# Side-chain requirements for an antibody Fv against a mycobacterial STAS domain

The surface covered by this antibody Fv spans several β-strands and the neighboring helices of a STAS domain-containing protein from Mycobacteriaceae. It mixes exposed charges with hydrophobic side chains and stretches of accessible backbone. Nothing here has been tested at the bench: all structures and effects on binding come from computation.

Target sequence: MTTEELNPEAVRIAVAGDLDASNHDQFADYVWRRTAECRRLVLDLRGLEFFSTAGINAIAAIDGWCAEAGIEWTLLANPMVTRVLQICDEHPGTAAASV

Starting Fv: VH: EVQLVESGPGLVKPSETLSLTCTVSRFSLRRYLWTWIRQPPGKGLEWIGGILNSGRTYYSSWAKSRVTISVDTSKNQFSLKLSSVTAADTAVYYCARGFPFGLPGSAGLDLWGQGTLVTVSS VL: DIQMTQSPSSLSASVGDRVTITCQSIKSSEYFSVGWYQQKPGKAPKLLIYEASNLESGVPSRFSGSGSGTDFTLTISSLQPEDFATYYCAGSDISNNVLTFGQGTKVEIK

A model of the two together, with the target as the first chain:
């Protein structure tokens, strides 16, 4: 995981490799610590090779923090990540199981 | 599968308010950008603005003074109000959805309604 | 708001031709990029390409996107009869939270 300060108010966090049940808590903690003083976050997941439902829960937690802290954030995703997020939204049984 | 349908009056008088609703077959718990776009007959697409599930809005520069976008997640709807209309506001109005967790600056609009024509005429 | 300029405004080509459409902005930022849309008469636009080069699910592989900075390109490697349509780029920039469409390019099959 890498962090790039875009300007005094904005942070980009880039992640490569896998995001799954084994590391989703570490990923969420990393994002939390790096965004304490920012107003904007770009979460760049374009380098991910694997993305599971545990990763979805981590992203949902990040969304909740950003909303509470007034941080405007966006996701940059590759086709695999985008597809996984869309499938979980479109299949209620999958979404219910993953929560 | 999620679908978007625009609804509202097809005819609006000059100086009045154009009011449209987009009904979404199923709102997600995930954050999306819900978007309005218009297209005057025979012309190009024009982005109006969008709204997040939270109610935060984004507008094109021309829309800021005349447009209000709102959302009601309990009804699976978001709405457009455009005030003080003229003949120049005659267009097909589309609603659309971006990718999960997108903003106007990073979202692709992957899901569109069929569009509804609104004519401004006396 | 960012201005997007598409070129050409219209073109005619034969089935099998390689077609190239360009889209320029007068301003770039670190995360400025474009999406490409196809619109057939009487239909809503359809997303083809997002983030400059990512092919949307279900879009034929003859469509591709490239470019960065201020210059972006949509390519149809071998034009098919069903590709008759108007194509739009849409510029997006995280800094400004604004989406802006180009004026469109009408592709006519000879």
């Amino acid at each position: 995981m890498t962090t790039e300060e875009l300007n005094p108010e904005a942070v980009r966090i880039a992640v490569a490799g896998d995001l799954d049940a084994s590391n989703h808590d570490q990923f969420a903690d990393y994002v939390w610590r790096r965004t304490a003083e920012c107003r904007r976050l770009v979460l760049d997941l374009r380098g991910l090779e694997f993305f599971s439902t545990a990763g979805i829960n981590a992203i949902a937690a990040i969304d909740g923090w950003c909303a509470e802290a007034g941080i405007e954030w966006t996701l940059l995703a590759n086709p695999m990540v985008t597809r996984v997020l869309q499938i979980c939204d479109e299949h209620p049984g999958t979404a219910a199981a993953s929560v | 599968e999620v679908q978007l349908v625009e609804s509202g009056p097809g005819l609006v008088k000059p100086s009045e308010t154009l009011s449209l609703t987009c009904t979404v077959s199923r709102f997600s718990l995930r954050r999306y950008l819900w978007t309005w776009i218009r297209q005057p007959p025979g012309k190009g697409l024009e982005w109006i603005g969008g709204i997040l599930n939270s109610g935060r809005t984004y507008y094109s520069s021309w829309a800021k003074s005349r447009v209000t976008i709102s959302v009601d997640t309990s009804k699976n709807q978001f709405s457009l109000k455009l005030s003080s209309v003229t003949a120049a506001d005659t267009a097909v109005y589309y609603c659309a959805r971006g990718f999960p967790f997108g903003l106007p600056g990073s979202a692709g609009l992957d899901l569109w309604g069929q569009g509804t024509l609104v004519t401004v005429s006396s | 708001d960012i201005q997007m300029t598409q070129s050409p405004s219209s073109l005619s080509a034969s089935v099998g031709d390689r077609v190239t459409i360009t889209c320029q902005s007068i301003k770039s930022s670190e995360y400025f990029s474009v999406g490409w849309y196809q619109q057939k008469p009487g239909k809503a636009p359809k997303l083809l390409i997002y983030e400059a080069s990512n092919l949307e699910s279900g879009v034929p592989s003859r469509f591709s996107g490239s470019g960065s900075g201020t210059d972006f390109t949509l390519t149809i490697s071998s034009l098919q009869p069903e590709d008759f349509a108007t194509y739009y780029c849409a510029g997006s920039d995280i800094s400004n939270n604004v989406l802006t469409f180009g004026q469109g390019t009408k592709v006519e099959i000879k």

Numbering is sequential along each chain and follows no antibody scheme. Binder residues are marked VH or VL, and unmarked residues belong to the target. Each candidate is compared with the parent sequence, the best design at that point.

## 1. VH position 110

Changing VH aspartate 110 to proline, at the base of CDR-H3, is predicted to improve binding. The aspartate's hydrogen bond to Gln86 is lost, and proline makes no lasting target contact. However, VH Arg97 gains a salt bridge with Asp89, and VH Phe99 now packs against Gln86. The benefit therefore seems indirect, perhaps because removing the acid frees the nearby arginine. This candidate becomes the parent sequence.

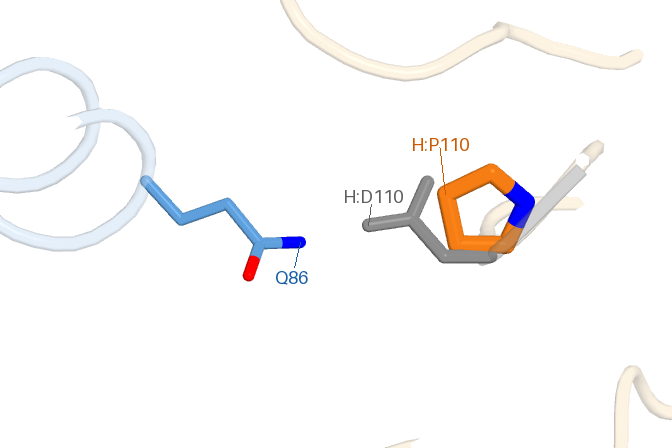
VH aspartate 110 to proline beside Gln86, with the old side chain gray, the new one orange and target residues blue. Dashes in these pictures mark polar contacts in a single prediction; only those that persist from model to model count as bonds in the text.

## 2. VH positions 28, 56 and 100

With VH serine 28 to histidine, VH arginine 56 to tyrosine and VH proline 100 to tyrosine, the Fv is expected to be a much weaker binder. In the parent sequence, the serine hydrogen-bonds to Asp89, the arginine pairs with Glu72, and the proline rests on Leu85 and Gln86. The candidate cannot be placed reliably on the target, so its contacts are unknown and no one substitution can be blamed.

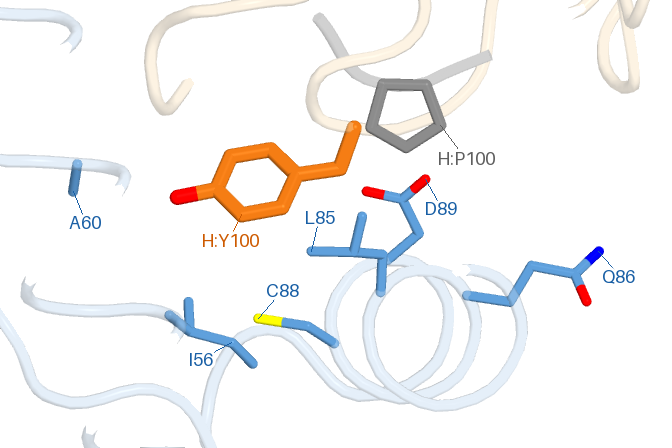
VH proline 100 to tyrosine, with Leu85, Gln86, Cys88 and Asp89.

## 3. VH position 31

VH arginine 31 to tryptophan, in CDR-H1, is strongly disfavored by the calculation, and no dependable binding geometry emerges. The arginine lies against Trp73 and hydrogen-bonds to its backbone; in the starting design it also pairs with Asp63. A rigid, neutral indole probably cannot reproduce that combination of reach and charge.

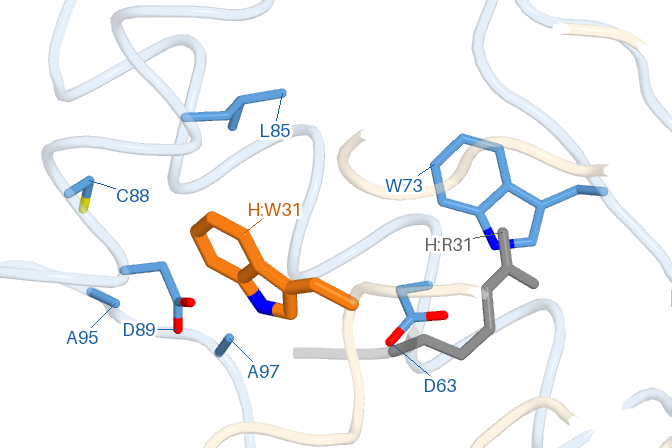
VH arginine 31 to tryptophan near Asp63 and Trp73.

## 4. VH position 103 and VL positions 54 and 94

The candidate combining VH leucine 103 to glutamine, VL asparagine 54 to leucine and VL isoleucine 94 to lysine scores far below the parent sequence. The original leucine covers Glu72, Trp73 and Thr74, the asparagine meets Pro79, and the isoleucine contacts Val42 and Thr74 while its backbone bonds to Arg40. Making both aliphatic side chains around Thr74 polar may be costly, although the uncertain placement leaves this unresolved.

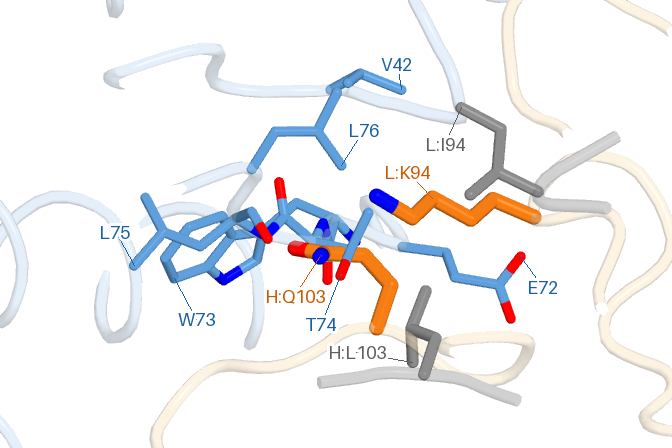
VL isoleucine 94 to lysine and VH leucine 103 to glutamine, laid onto the parent sequence's pose near Val42, Glu72, Trp73 and Thr74.

## 5. VH position 103

VH leucine 103 to isoleucine leaves predicted binding about the same. The β-branched isomer keeps the packing against Thr74 but gives up Glu72 and Trp73, suggesting that those two contacts are dispensable here. The parent sequence retains leucine.

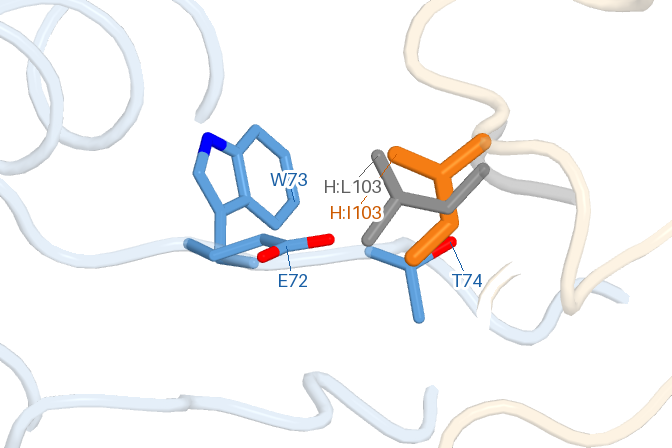
VH leucine 103 to isoleucine beside Glu72, Trp73 and Thr74.

## 6. VH position 32 and VL positions 31 and 94

Together, VH tyrosine 32 to lysine, VL tyrosine 31 to lysine and VL isoleucine 94 to proline are predicted to impair binding severely. VH Tyr32 both touches and hydrogen-bonds to Asp89, while VL Tyr31 lies across Leu6, Arg12 and Leu76 and bonds to Glu4 and Arg12. The candidate removes both rings along with the isoleucine at Val42 and Thr74. Lost packing is a plausible cause, but no trustworthy complex is available to confirm it.

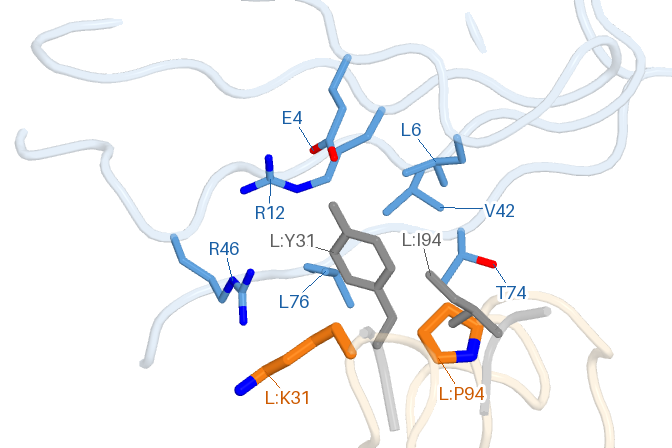
VL tyrosine 31 to lysine and VL isoleucine 94 to proline, with Leu6, Arg12, Val42, Thr74 and Leu76.

## 7. VH position 102

VH glycine 102 to asparagine scores level with the parent sequence. Glycine only grazes Thr74, and asparagine only grazes Thr74 and Leu75. Thr74 gains a hydrogen bond from the VH Leu103 backbone while losing those with the VH Phe101 backbone and VH Ser106. The loop appears to have room for a side chain, but the substitution is not adopted.

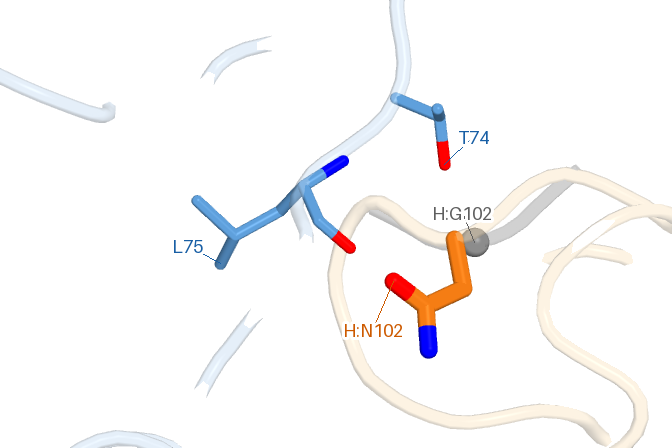
VH glycine 102 to asparagine next to Thr74 and Leu75.

## 8. VH position 103

With VH leucine 103 to methionine, the calculation shows no clear preference. Methionine reaches Glu72 and Thr74 but not Trp73. The VH Arg56 salt bridge to Glu72 and the VH Phe101 backbone bond to Thr74 also disappear. As with isoleucine, a sizable nonpolar side chain over Thr74 seems sufficient. Leucine stays.

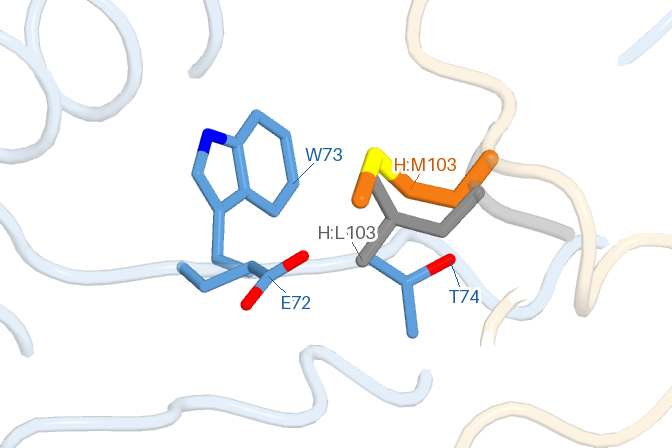
VH leucine 103 to methionine alongside Glu72, Trp73 and Thr74.

## 9. VH position 103

The Fv carrying VH leucine 103 to proline is predicted to bind more weakly, and its position on the target is uncertain. Proline is also nonpolar, but it is shorter than leucine, isoleucine or methionine, restricts the backbone and lacks an amide hydrogen. Any of these differences could disturb the fit against Thr74.

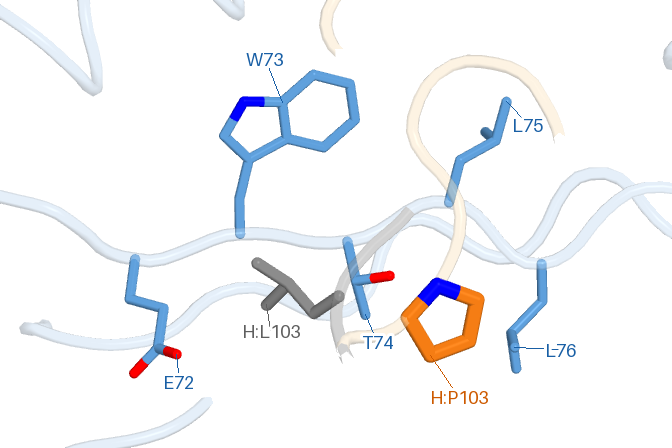
VH leucine 103 to proline beside the strand from Glu72 to Leu76.

## 10. VH positions 28, 58 and 101

VH serine 28 to glutamine, VH tyrosine 58 to lysine and VH phenylalanine 101 to valine give a candidate that scores far below the parent sequence. The serine and tyrosine supply hydrogen bonds to Asp89 and Glu72, respectively, and the phenylalanine sits among Ile59, Asp63, Trp73 and Leu75. Valine would probably underfill that pocket, but the modelled complex is unreliable and the three effects cannot be separated.

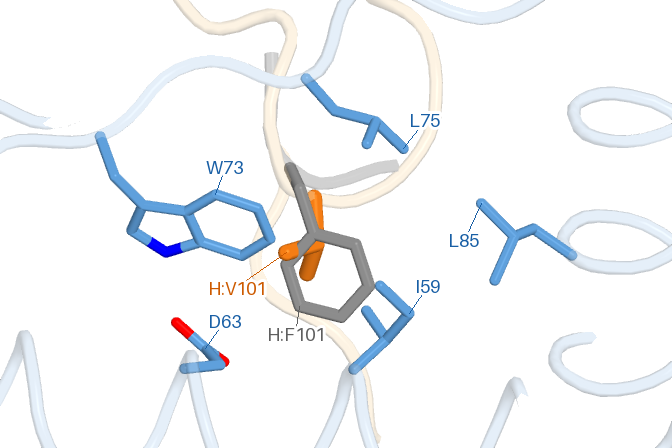
VH phenylalanine 101 to valine among Ile59, Asp63, Trp73, Leu75 and Leu85.

## 11. VH positions 31 and 103 and VL position 50

The calculation heavily disfavors the combination of VH arginine 31 to tryptophan, VH leucine 103 to serine and VL tyrosine 50 to phenylalanine, and finds no convincing placement. The tryptophan alone brings a large predicted loss in candidate 3 and could account for this one. Little can thus be inferred about shortening the side chain over Thr74, or about the framework tyrosine that brushes Pro79 and Thr82.

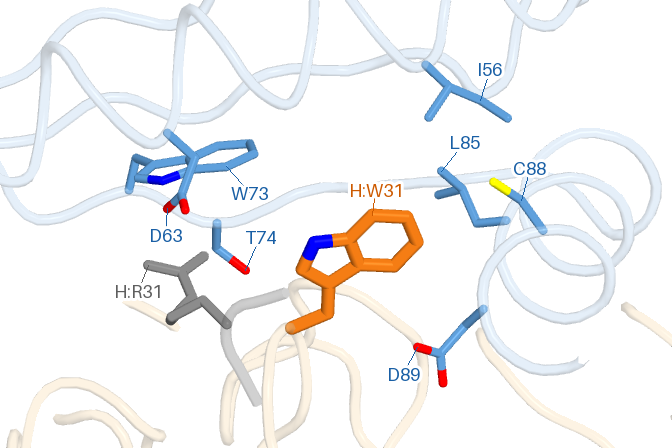
VH arginine 31 to tryptophan, with Asp63, Trp73 and Thr74.

## 12. VH position 101

VH phenylalanine 101 to proline is expected to make a far weaker binder, with no well-defined orientation on the target. Proline removes the ring that lies between Ile59, Asp63, Trp73 and Leu75, and it constrains a backbone that hydrogen-bonds to Thr74. This single substitution points to the position as an anchor, though it does not distinguish side-chain from backbone effects.

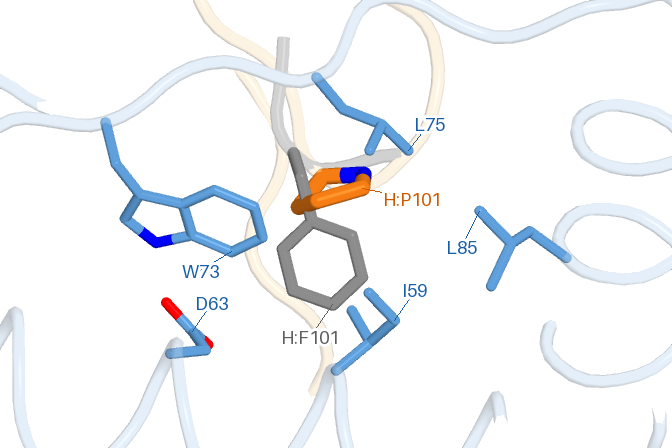
VH phenylalanine 101 to proline among Ile59, Asp63, Trp73, Leu75 and Leu85.

## 13. VH positions 56 and 100 and VL position 30

Combining VH arginine 56 to asparagine, VH proline 100 to tyrosine and VL glutamate 30 to asparagine is predicted to impair binding. The salt bridge to Glu72 goes, and the tyrosine contacts Leu85 but not Gln86. VH Phe99 also loses Gln86, VH Leu103 loses Glu72, and the VH Phe101 backbone loses Thr74. These losses apparently outweigh any benefit from removing the VL acid near Glu4 or from a new VH Arg30 contact with Ala95.

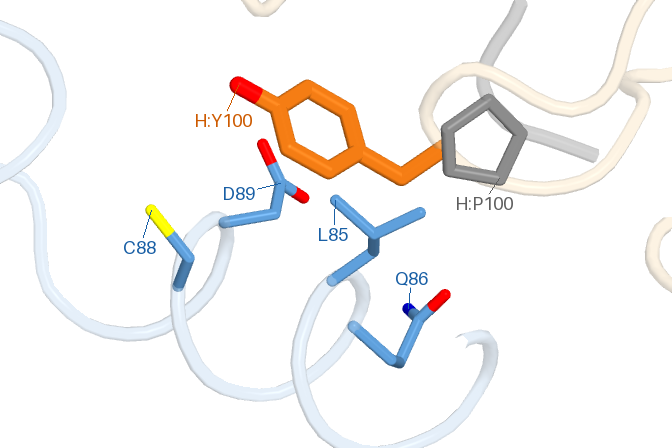
VH proline 100 to tyrosine near Leu85, Gln86, Cys88 and Asp89.

## 14. VL position 51

After VL glutamate 51 to lysine, in CDR-L2, the Fv is predicted to bind much more weakly and cannot be positioned with confidence. The glutamate makes only glancing contact with Arg46, Leu75, Leu76 and Ala77, so direct contacts do not explain the size of the effect. Repulsion between the new lysine and Arg46 is one possibility.

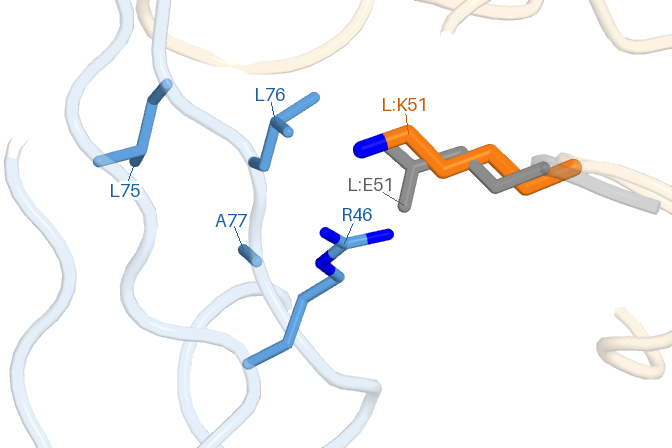
VL glutamate 51 to lysine near Arg46, Leu75, Leu76 and Ala77.

## 15. VH position 58 and VL positions 50 and 95

A candidate with VH tyrosine 58 to lysine, VL tyrosine 50 to threonine and VL serine 95 to glutamate scores below the parent sequence. Despite its complementary charge, lysine does not replace the tyrosine's packing and hydrogen bond at Glu72. Threonine loses the slight contact with Pro79 and Thr82, and glutamate merely preserves the backbone bond to Arg40. CDR-H3 also sheds two hydrogen bonds to Thr74 and the VH Leu103 contact with Glu72, suggesting a general loosening along this strand.

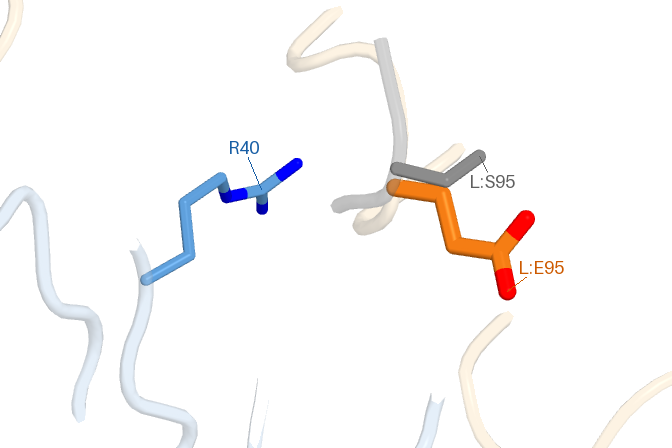
VL serine 95 to glutamate beside Arg40.

## 16. VH position 102 and VL positions 31 and 95

The set of VH glycine 102 to threonine, VL tyrosine 31 to phenylalanine and VL serine 95 to aspartate is favored by the calculation. Phenylalanine gives up the hydrogen bonds to Glu4 and Arg12 but keeps the packing on Leu6, Arg12 and Leu76 and adds Val42, suggesting that the ring matters more than the hydroxyl. Aspartate trades a backbone bond for a light touch on Arg40, whose charge it complements. Threonine skims Thr74 and Leu75, and the backbone bond to Thr74 shifts from VH Phe101 to VH Leu103. No substitution can be credited individually, and all three enter the parent sequence.

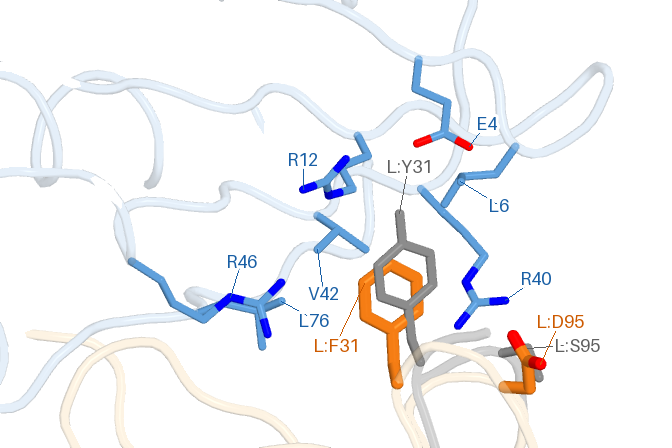
VL tyrosine 31 to phenylalanine and VL serine 95 to aspartate, with Glu4, Leu6, Arg12, Arg40, Val42 and Leu76.

## 17. VH position 30

With VH arginine 30 to phenylalanine, in CDR-H1, the Fv is predicted to bind more tightly. Arginine forms a salt bridge with Asp89 and a hydrogen bond to the Leu85 backbone, while resting on Cys88 and Asp89. Phenylalanine forfeits both polar interactions but extends the packing to Ile56 and Leu85. Covering this hydrophobic patch seems worth more than the ion pair, and the substitution is carried forward.

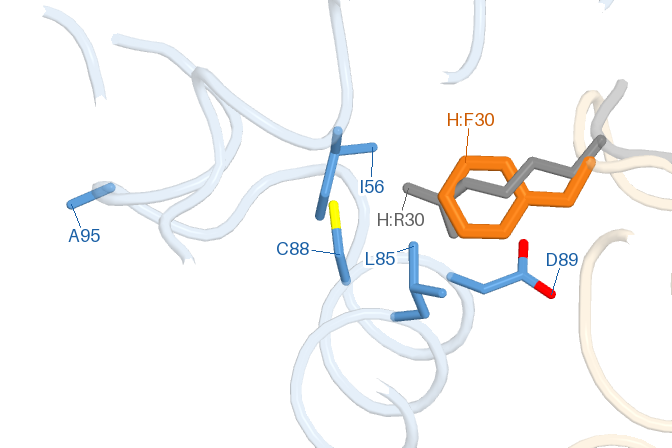
VH arginine 30 to phenylalanine among Ile56, Leu85, Cys88 and Asp89.

## 18. VH position 99

VH phenylalanine 99 to tyrosine makes no appreciable difference to predicted binding. Both rings lie against Thr82 and Gln86, and the added hydroxyl finds no hydrogen-bond partner on the target. The parent sequence keeps phenylalanine.

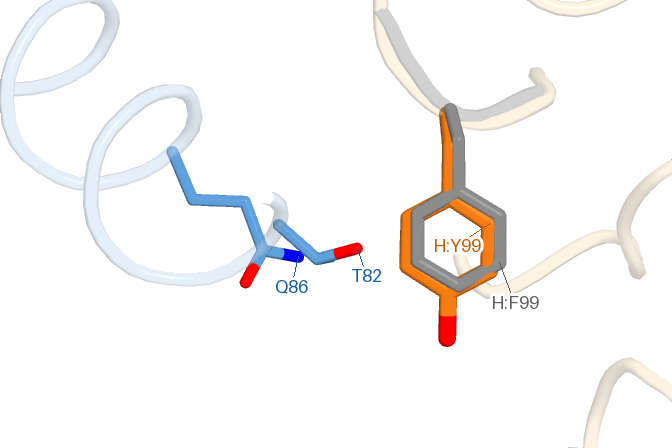
VH phenylalanine 99 to tyrosine beside Thr82 and Gln86.

## The resulting design and what the target favors

Candidate 17 is the best design overall. It carries VH Phe30, Thr102 and Pro110 with VL Phe31 and Asp95, and is expected to be a much stronger binder than the starting Fv. Its interface is confidently modelled and includes a salt bridge between VL Asp95 and Arg40.

Final Fv: VH: EVQLVESGPGLVKPSETLSLTCTVSRFSLFRYLWTWIRQPPGKGLEWIGGILNSGRTYYSSWAKSRVTISVDTSKNQFSLKLSSVTAADTAVYYCARGFPFTLPGSAGLPLWGQGTLVTVSS VL: DIQMTQSPSSLSASVGDRVTITCQSIKSSEFFSVGWYQQKPGKAPKLLIYEASNLESGVPSRFSGSGSGTDFTLTISSLQPEDFATYYCAGSDIDNNVLTFGQGTKVEIK

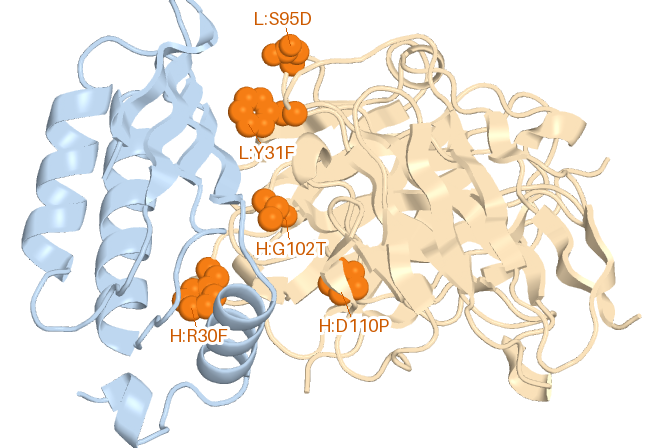
The whole final complex, with the target pale blue, the binder pale orange and side chains that differ from the start as orange spheres.

The predictions favor aromatic rings on three hydrophobic patches: VH Phe101 among Ile59, Trp73, Leu75 and Leu85; VH Phe30 against Ile56, Leu85 and Cys88; and VL Phe31 across Leu6 and Leu76. Over Thr74, VH position 103 accepts leucine, isoleucine or methionine, and either phenylalanine or tyrosine serves at VH position 99.

Among the polar positions, the calculations support keeping VH Arg31 at Asp63 and Trp73 and VL Glu51 near Arg46, and they prefer proline to aspartate at VH position 110. The best design also retains VH Ser28 and Tyr32 at Asp89, VH Arg56 and Tyr58 at Glu72, VH Pro100 at Leu85 and Gln86, and VL Ile94 at Val42, although these are varied only in combination.

The clearest substitutions to avoid are proline at VH position 101 or 103, tryptophan at VH position 31 and lysine at VL position 51. More broadly, the predictions tolerate the loss of individual hydrogen bonds and salt bridges, and favor preserving or extending the packing around them.